# A minibinder against a bacterial HEPN domain-containing protein

Our target is a bacterial HEPN domain-containing protein, and the sequence we work with may be a single domain of it. The site is built largely from helices, with neighbouring strand and loop residues, and it is rich in arginine and lysine.

Here is the target: MKAFQEFIDKGLIRKEKIDFSQVVRVLAKAQRSAKSAKVLFADGDFEGSYQLAYEAMLLSGRALIFSHGFKPRAAGSHKITIGFVEKVLGKEETILVFKFDKMRKNRHYLIYGAGLSISETEAKNAISSAKEFVSEIEKLVQKKNPQKKLFQY

And here is the starting binder, 66 residues long: DIDEDEEEKKYEKLMKKLFKALMKYNKRKGLTDTEEFKKQFDELEDEVLGKDEDEILEVIKDLLNQ

The two are predicted to dock like this:
Amino acid sequence: MKAFQEFIDKGLIRKEKIDFSQVVRVLAKAQRSAKSAKVLFADGDFEGSYQLAYEAMLLSGRALIFSHGFKPRAAGSHKITIGFVEKVLGKEETILVFKFDKMRKNRHYLIYGAGLSISETEAKNAISSAKEFVSEIEKLVQKKNPQKKLFQY
Amino acid sequence: DIDEDEEEKKYEKLMKKLFKALMKYNKRKGLTDTEEFKKQFDELEDEVLGKDEDEILEVIKDLLNQ
Repeated sequence: MKAFQEFIDKGLIRKEKIDFSQVVRVLAKAQRSAKSAKVLFADGDFEGSYQLAYEAMLLSGRALIFSHGFKPRAAGSHKITIGFVEKVLGKEETILVFKFDKMRKNRHYLIYGAGLSISETEAKNAISSAKEFVSEIEKLVQKKNPQKKLFQY
Repeated sequence: DIDEDEEEKKYEKLMKKLFKALMKYNKRKGLTDTEEFKKQFDELEDEVLGKDEDEILEVIKDLLNQ
């Protein structure tokens, strides 16, 4: 709890009663987004594939926040989610957090119209990163709710 | 949930304005490095995190006036 006190003091997260049914549903949505990213990739929509891969990572990060008994402020929720995940994963998963944050930064260019195009290789790497990231988050969430099993999608 | 979804959309619109304001600022200063821009915007996002809409609008206004 000490690690999250700065987030609470700044109003970036608030305490929330844990609803593990919601956590499971949000993780299921993350898995569906990752699956849909593969579908768009096969169709040659690399920008759409990249964005759905990012969404999978974001949704799983939000599930992690919910599983710790918090809810992020809607304003700035992407940065809040990344910062929270960094605190939980620690230095052992620096590469995963770096990949997540890099994709967040690139997303600014995609959705704000700054002319970024996503290559086939970048989309493929994004799908792989999202799969690894979501898998790591599922492991952590499962430890908090041993009576619930995450559904594979 | 609906109010929070609308608040998130409002924040994204505000961040789009901030993003474009920083682009205009860098263009006026002759700064064209995409990777430096990403770093600048990330730092600006950190600066405005937790601020309300009026405070963020002041940051945008200041950028447009520099």

The binder lays two helices across the site. From the first, E4, E8 and E12 form salt bridges with the target, while Y11 and F19 rest against it. From the second, D42, E45 and D46 add more salt bridges, and F37, F41 and L49 supply nonpolar contact.

Every structure and every effect on binding here is computed, not measured. Each step makes one or more substitutions in the best design so far, which we call the working design.

Step 1. Within the binder, the F41T change decreases its predicted affinity for the target. F41, on the second helix, lies against the target's H108 and Y112. Threonine still touches H108 and adds a hydrogen bond to it, but it loses Y112, and the binder shifts on the site. A small polar group seems a poor exchange for the ring's broad surface, and we keep F41.

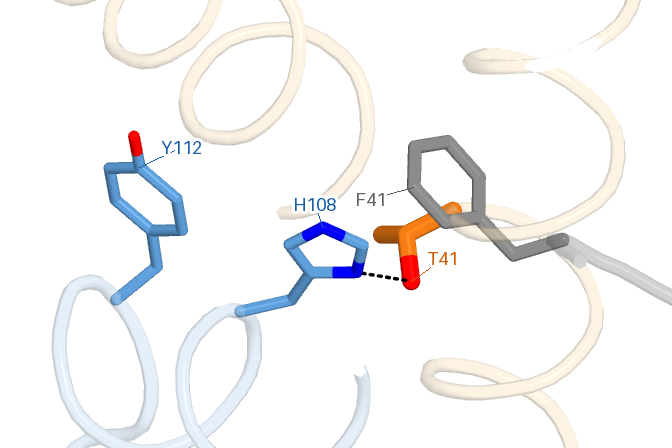
F41T beside target H108 and Y112, with the old side chain in gray, the new one in orange and the target's residues in blue. The close-ups each come from a single predicted structure, whose polar contacts are dashed; the text goes by what most predictions agree on, which may be fewer bonds.

Step 2. Predicted binding with Y11K worsens. Y11, on the first helix, covers A75 and G76 in a target loop, where small residues leave the backbone accessible to a flat ring. The lysine variant cannot be placed reliably, so we can only infer that a flexible, positive chain suits this patch less well. Y11 stays.

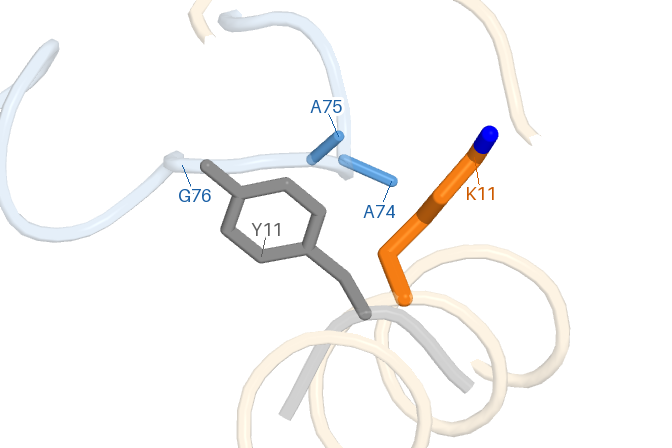
Y11K beside target A74, A75 and G76.

Step 3. Next we evaluate E45W, which hurts modelled binding severely. E45, on the second helix, leans on the target's K79, forms a salt bridge with R104 and hydrogen-bonds to H108. We have no trustworthy arrangement for the tryptophan variant, but a bulky, neutral ring cannot supply that salt bridge, which is a plausible reason for the loss. We keep the glutamate.

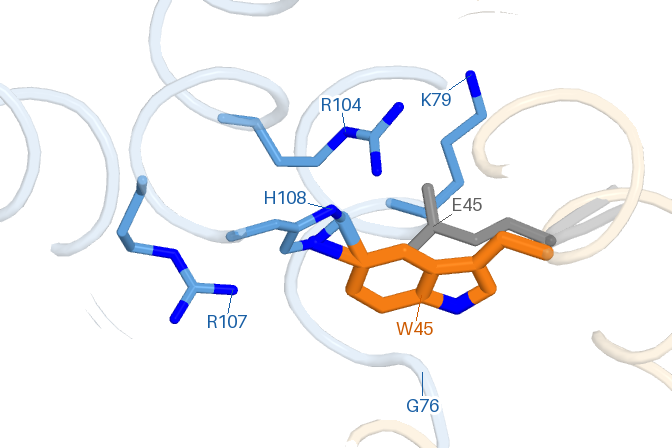
E45W with target K79, R104, R107 and H108.

Step 4. Against the target, the E4Y/L49F form is predicted to perform better than the working design. Near the start of the first helix, position 4 gives up salt bridges to the target's R14 and K71. The tyrosine instead lies along K71, P72, R73 and A74, and hydrogen-bonds to the backbone of P72. On the second helix, F49 keeps leucine's contacts with target L12, G76 and I80, reaches K79, and makes a backbone hydrogen bond with R73. Some contacts elsewhere disappear, including the salt bridge from binder D42 to target K79. Both rings plausibly add useful surface, though this step cannot divide the credit. We carry both forward.

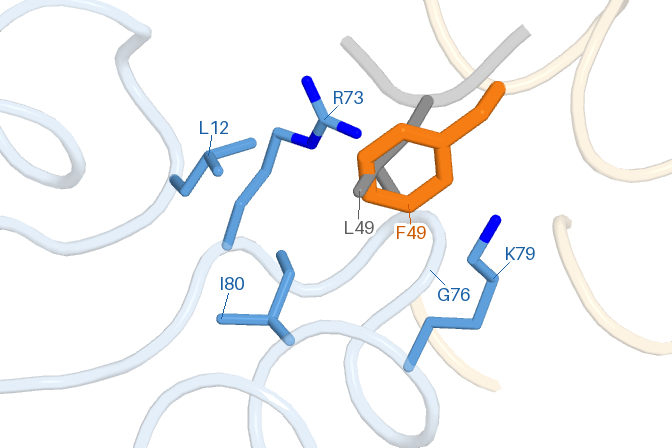
L49F among target L12, R73, G76, K79 and I80.

Step 5. If Y4H is introduced into the binder, binding is expected to stay about the same. Histidine touches only the target's P72 and A74, and the backbone hydrogen bond is gone. The contacts do not explain why this costs so little. With no gain, the working design keeps Y4.

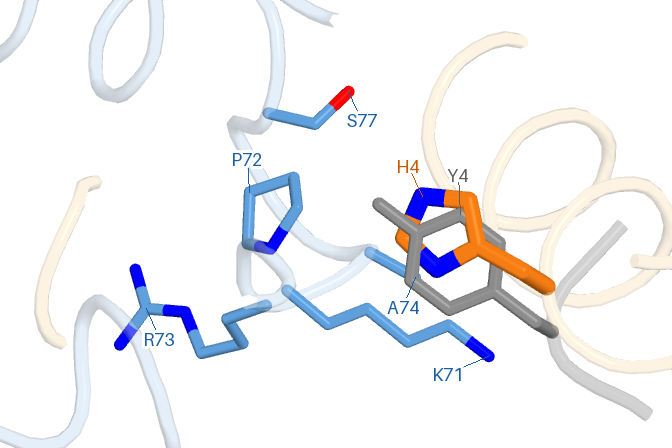
Y4H along target K71, P72, R73 and A74.

Step 6. Once Y4W is made, the modelled interaction with the target is strengthened. Tryptophan retains the hydrogen bond to the backbone of target P72 and the contacts with K71, R73 and A74, and it extends to R62 and S77. The likely advantage is that an indole covers more surface while still offering a hydrogen-bond donor. W4 joins the working design.

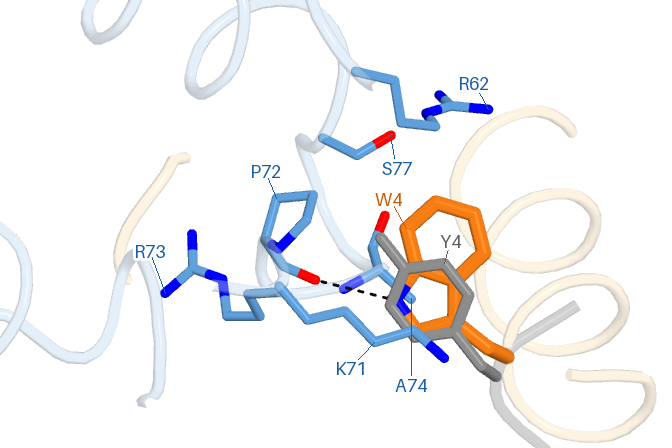
Y4W with target R62, K71, P72, R73, A74 and S77.

Step 7. The E12R change lowers the binder's predicted affinity for the target. E12, on the first helix, forms a salt bridge with the target's R107, whereas arginine finds no lasting partner. Reversing the charge removes an attraction and may add repulsion from this basic surface. E12 stays.

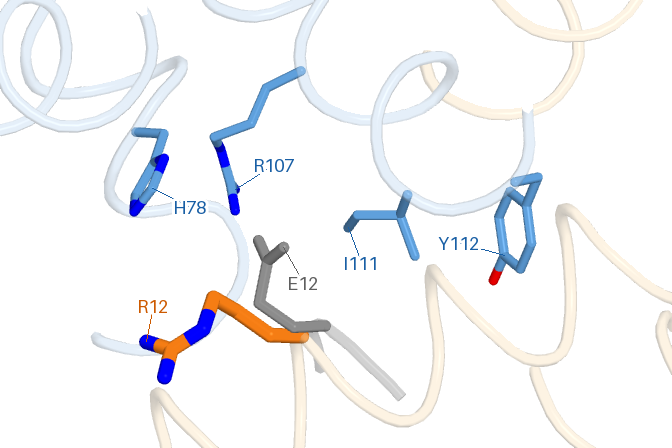
E12R near target H78, R107, I111 and Y112.

Step 8. With D1Q/F49W, computed binding worsens. At the binder's N-terminus, D1 has a salt bridge to the target's K71, and glutamine makes no consistent contact in its place. W49 touches the same target residues as phenylalanine does, L12, G76, K79 and I80, but loses the backbone hydrogen bond with R73. Either substitution could be responsible, and we keep neither.

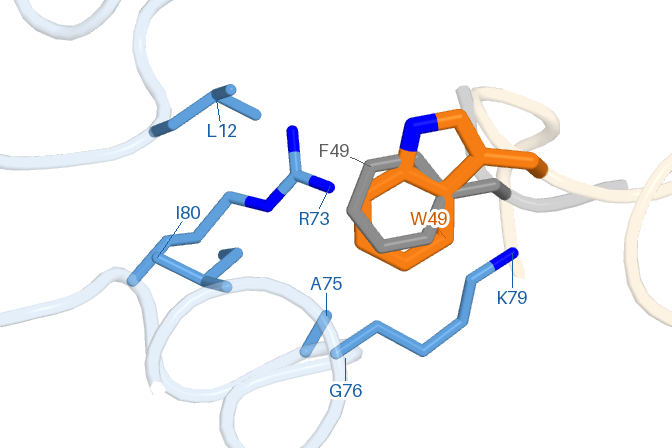
F49W among target L12, R73, G76, K79 and I80.

Step 9. Now we evaluate F49Y, which hurts predicted binding. Tyrosine holds on to the target's L12, K79 and I80 and to the backbone hydrogen bond with R73, but it no longer touches G76. Perhaps the added hydroxyl is awkward in this largely nonpolar patch and displaces the ring. F49 remains.

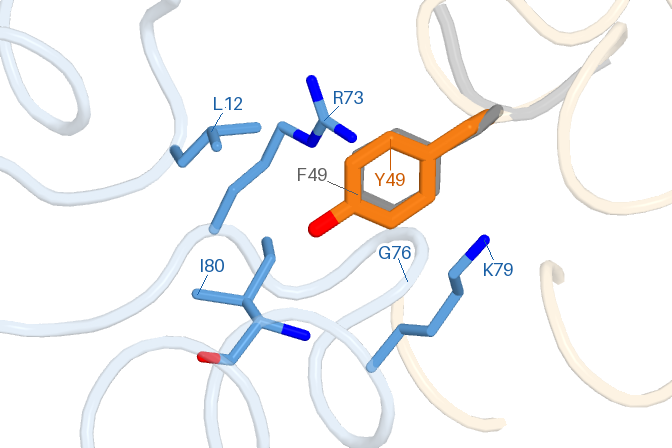
F49Y among target L12, R73, G76, K79 and I80.

Step 10. Against the target, the W4E form is predicted to perform far worse than the working design. This restores the starting residue, along with its salt bridges to the target's R14 and K71, but gives up most of the ring's contact and the hydrogen bond to P72. So even on a basic surface, an acid is not always the favored choice, probably because exposed salt bridges must compete with water. We keep W4.

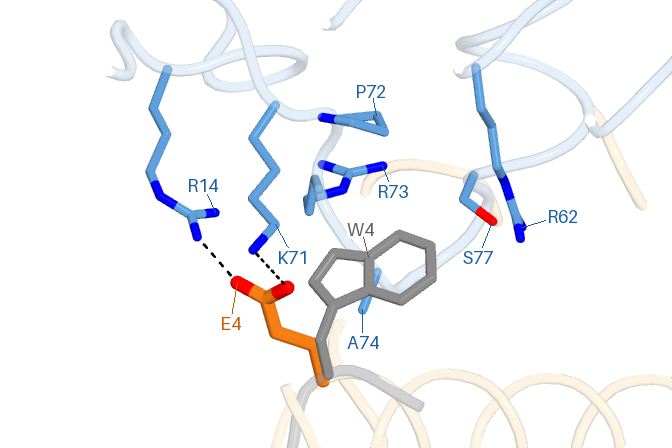
W4E with target R14, R62, K71, P72, R73, A74 and S77.

Step 11. If F49V is introduced, binding is expected to weaken sharply. Valine touches only the target's K79, losing L12, G76, I80 and the backbone hydrogen bond with R73. Binder D42 gains salt bridges to target K79 and R104, and binder G50 picks up a backbone hydrogen bond with R73, yet these do not compensate. Valine appears too short to span the patch, so F49 stays.

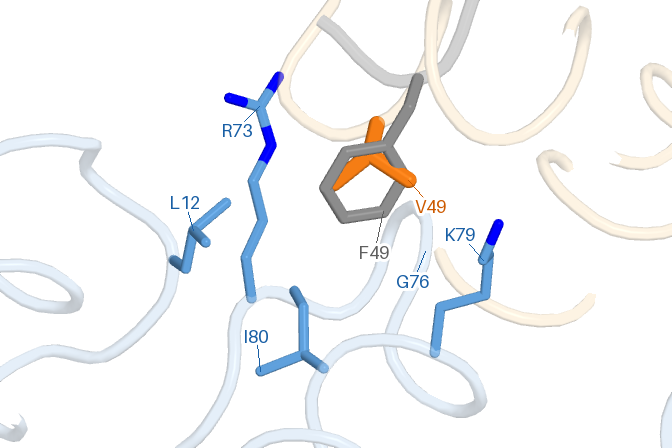
F49V among target L12, R73, G76, K79 and I80.

Step 12. Once M15R/F49Y is made, the modelled interaction is badly undermined. M15, on the first helix, only grazes the target's Y112. Arginine there hydrogen-bonds to target H108 but brings its positive charge close to R104 and R107, and binder E45 loses its own bond to H108. Y49, meanwhile, loses target G76 and K79. Since F49Y alone costs less in step 9, the arginine probably adds harm, plausibly through repulsion. We discard both.

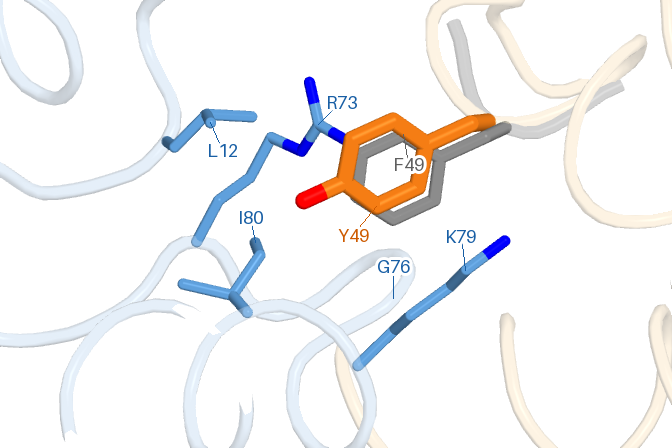
F49Y, one of this step's two substitutions, with target L12, R73, G76, K79 and I80.

Step 13. Within the binder, the F41Q change decreases its predicted affinity. Glutamine trades the ring's contact with target H108 for a hydrogen bond to Y109. A few contacts appear elsewhere, while binder K16, F19 and E45 lose touch with target Y112, Y109 and K79, respectively. As with threonine, a new hydrogen bond does not seem to replace the ring, and we keep F41.

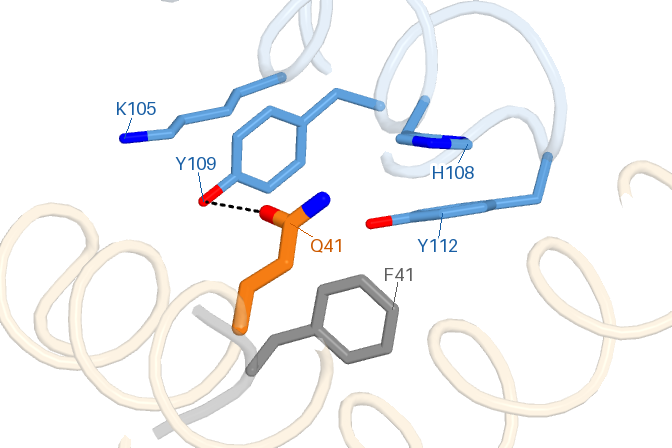
F41Q beside target K105, H108, Y109 and Y112.

Step 14. Predicted binding with E8D worsens greatly. On the first helix, both acids form a salt bridge with the target's R62 and a hydrogen bond to S77, so the contacts do not account for the drop. Aspartate is one methylene shorter and may reach those partners with poorer geometry, but that is conjecture. E8 stays.

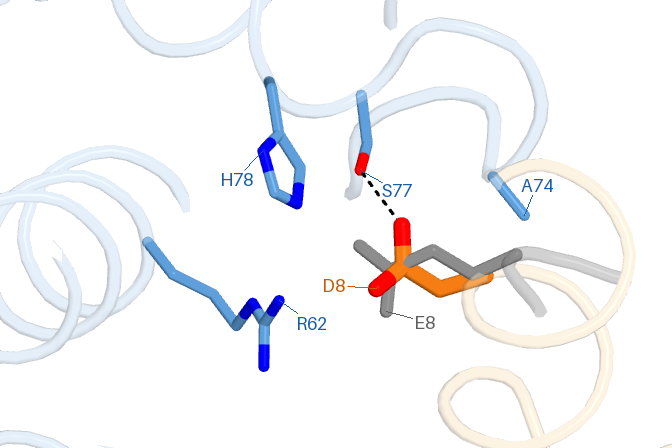
E8D near target R62, A74, S77 and H78.

Step 15. We then evaluate M15L, which helps modelled binding. Methionine brushes the target's Y112, and leucine lightly touches both Y112 and H108. So small a difference hardly explains the gain, although a less flexible, helix-friendly side chain might steady this region without adding charge. L15 joins the working design.

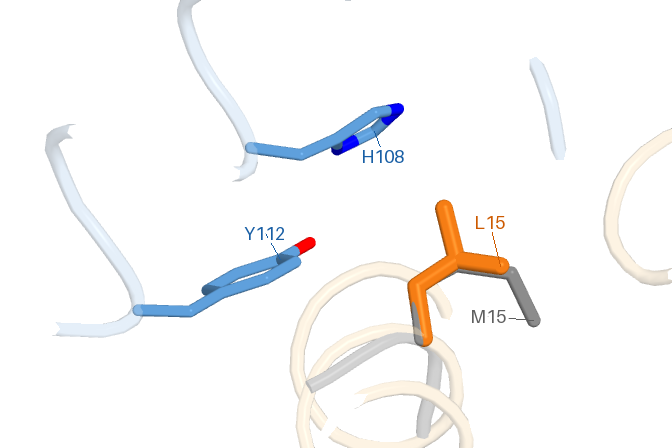
M15L beside target H108 and Y112.

Step 16. Against the target, the F49L form is predicted to perform worse than the working design. Leucine, the starting residue, still meets the target's L12, G76 and I80, but loses K79 and the backbone hydrogen bond with R73. Binder D42 and G50 gain the same contacts as they do with valine, again without making up the difference. This isolates a benefit of phenylalanine, presumably its longer reach, and we keep it.

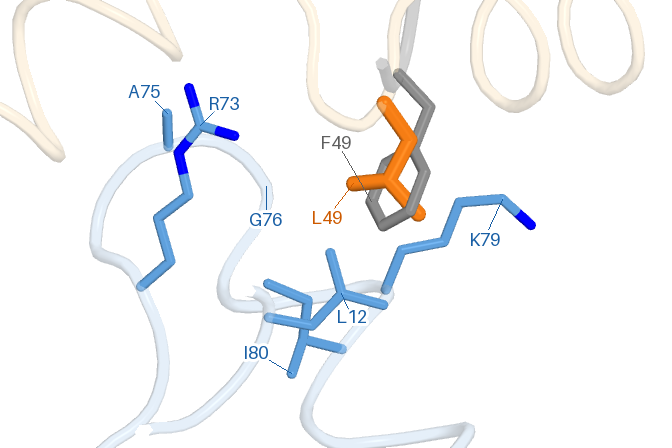
F49L among target L12, R73, G76, K79 and I80.

That leaves E4W/M15L/L49F as the best design overall. It is predicted to bind far better than the starting binder, and its interface is modelled with confidence.

Here is its sequence: DIDWDEEEKKYEKLLKKLFKALMKYNKRKGLTDTEEFKKQFDELEDEVFGKDEDEILEVIKDLLNQ

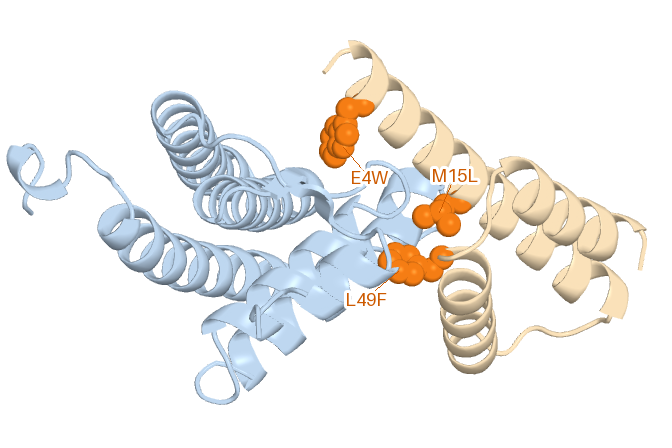
The final complex, with the target in pale blue, the binder in pale orange and the side chains changed by E4W/M15L/L49F as orange spheres.

So what does this target want from a binder? The predictions favor aromatic rings at positions 4 and 49. Position 4 does best with tryptophan, spread along the target's K71 to A74 and bonded to the backbone of P72. Tyrosine and histidine come next, and glutamate falls far behind tryptophan. Position 49 does best with phenylalanine against target L12, G76, K79 and I80, where shorter side chains and an added hydroxyl both fare worse.

The predictions also favor glutamates at 8, 12 and 45, paired with the target's R62, R107 and R104, respectively. They favor keeping the rings of Y11, over target A75 and G76, and F41, against target H108, with a nonpolar leucine at 15. What they disfavor is positive charge at 11, 12 and probably 15, a shorter acid at 8, a bulky neutral residue at 45, and trading the ring at 41 for a polar side chain, even one that makes a new hydrogen bond.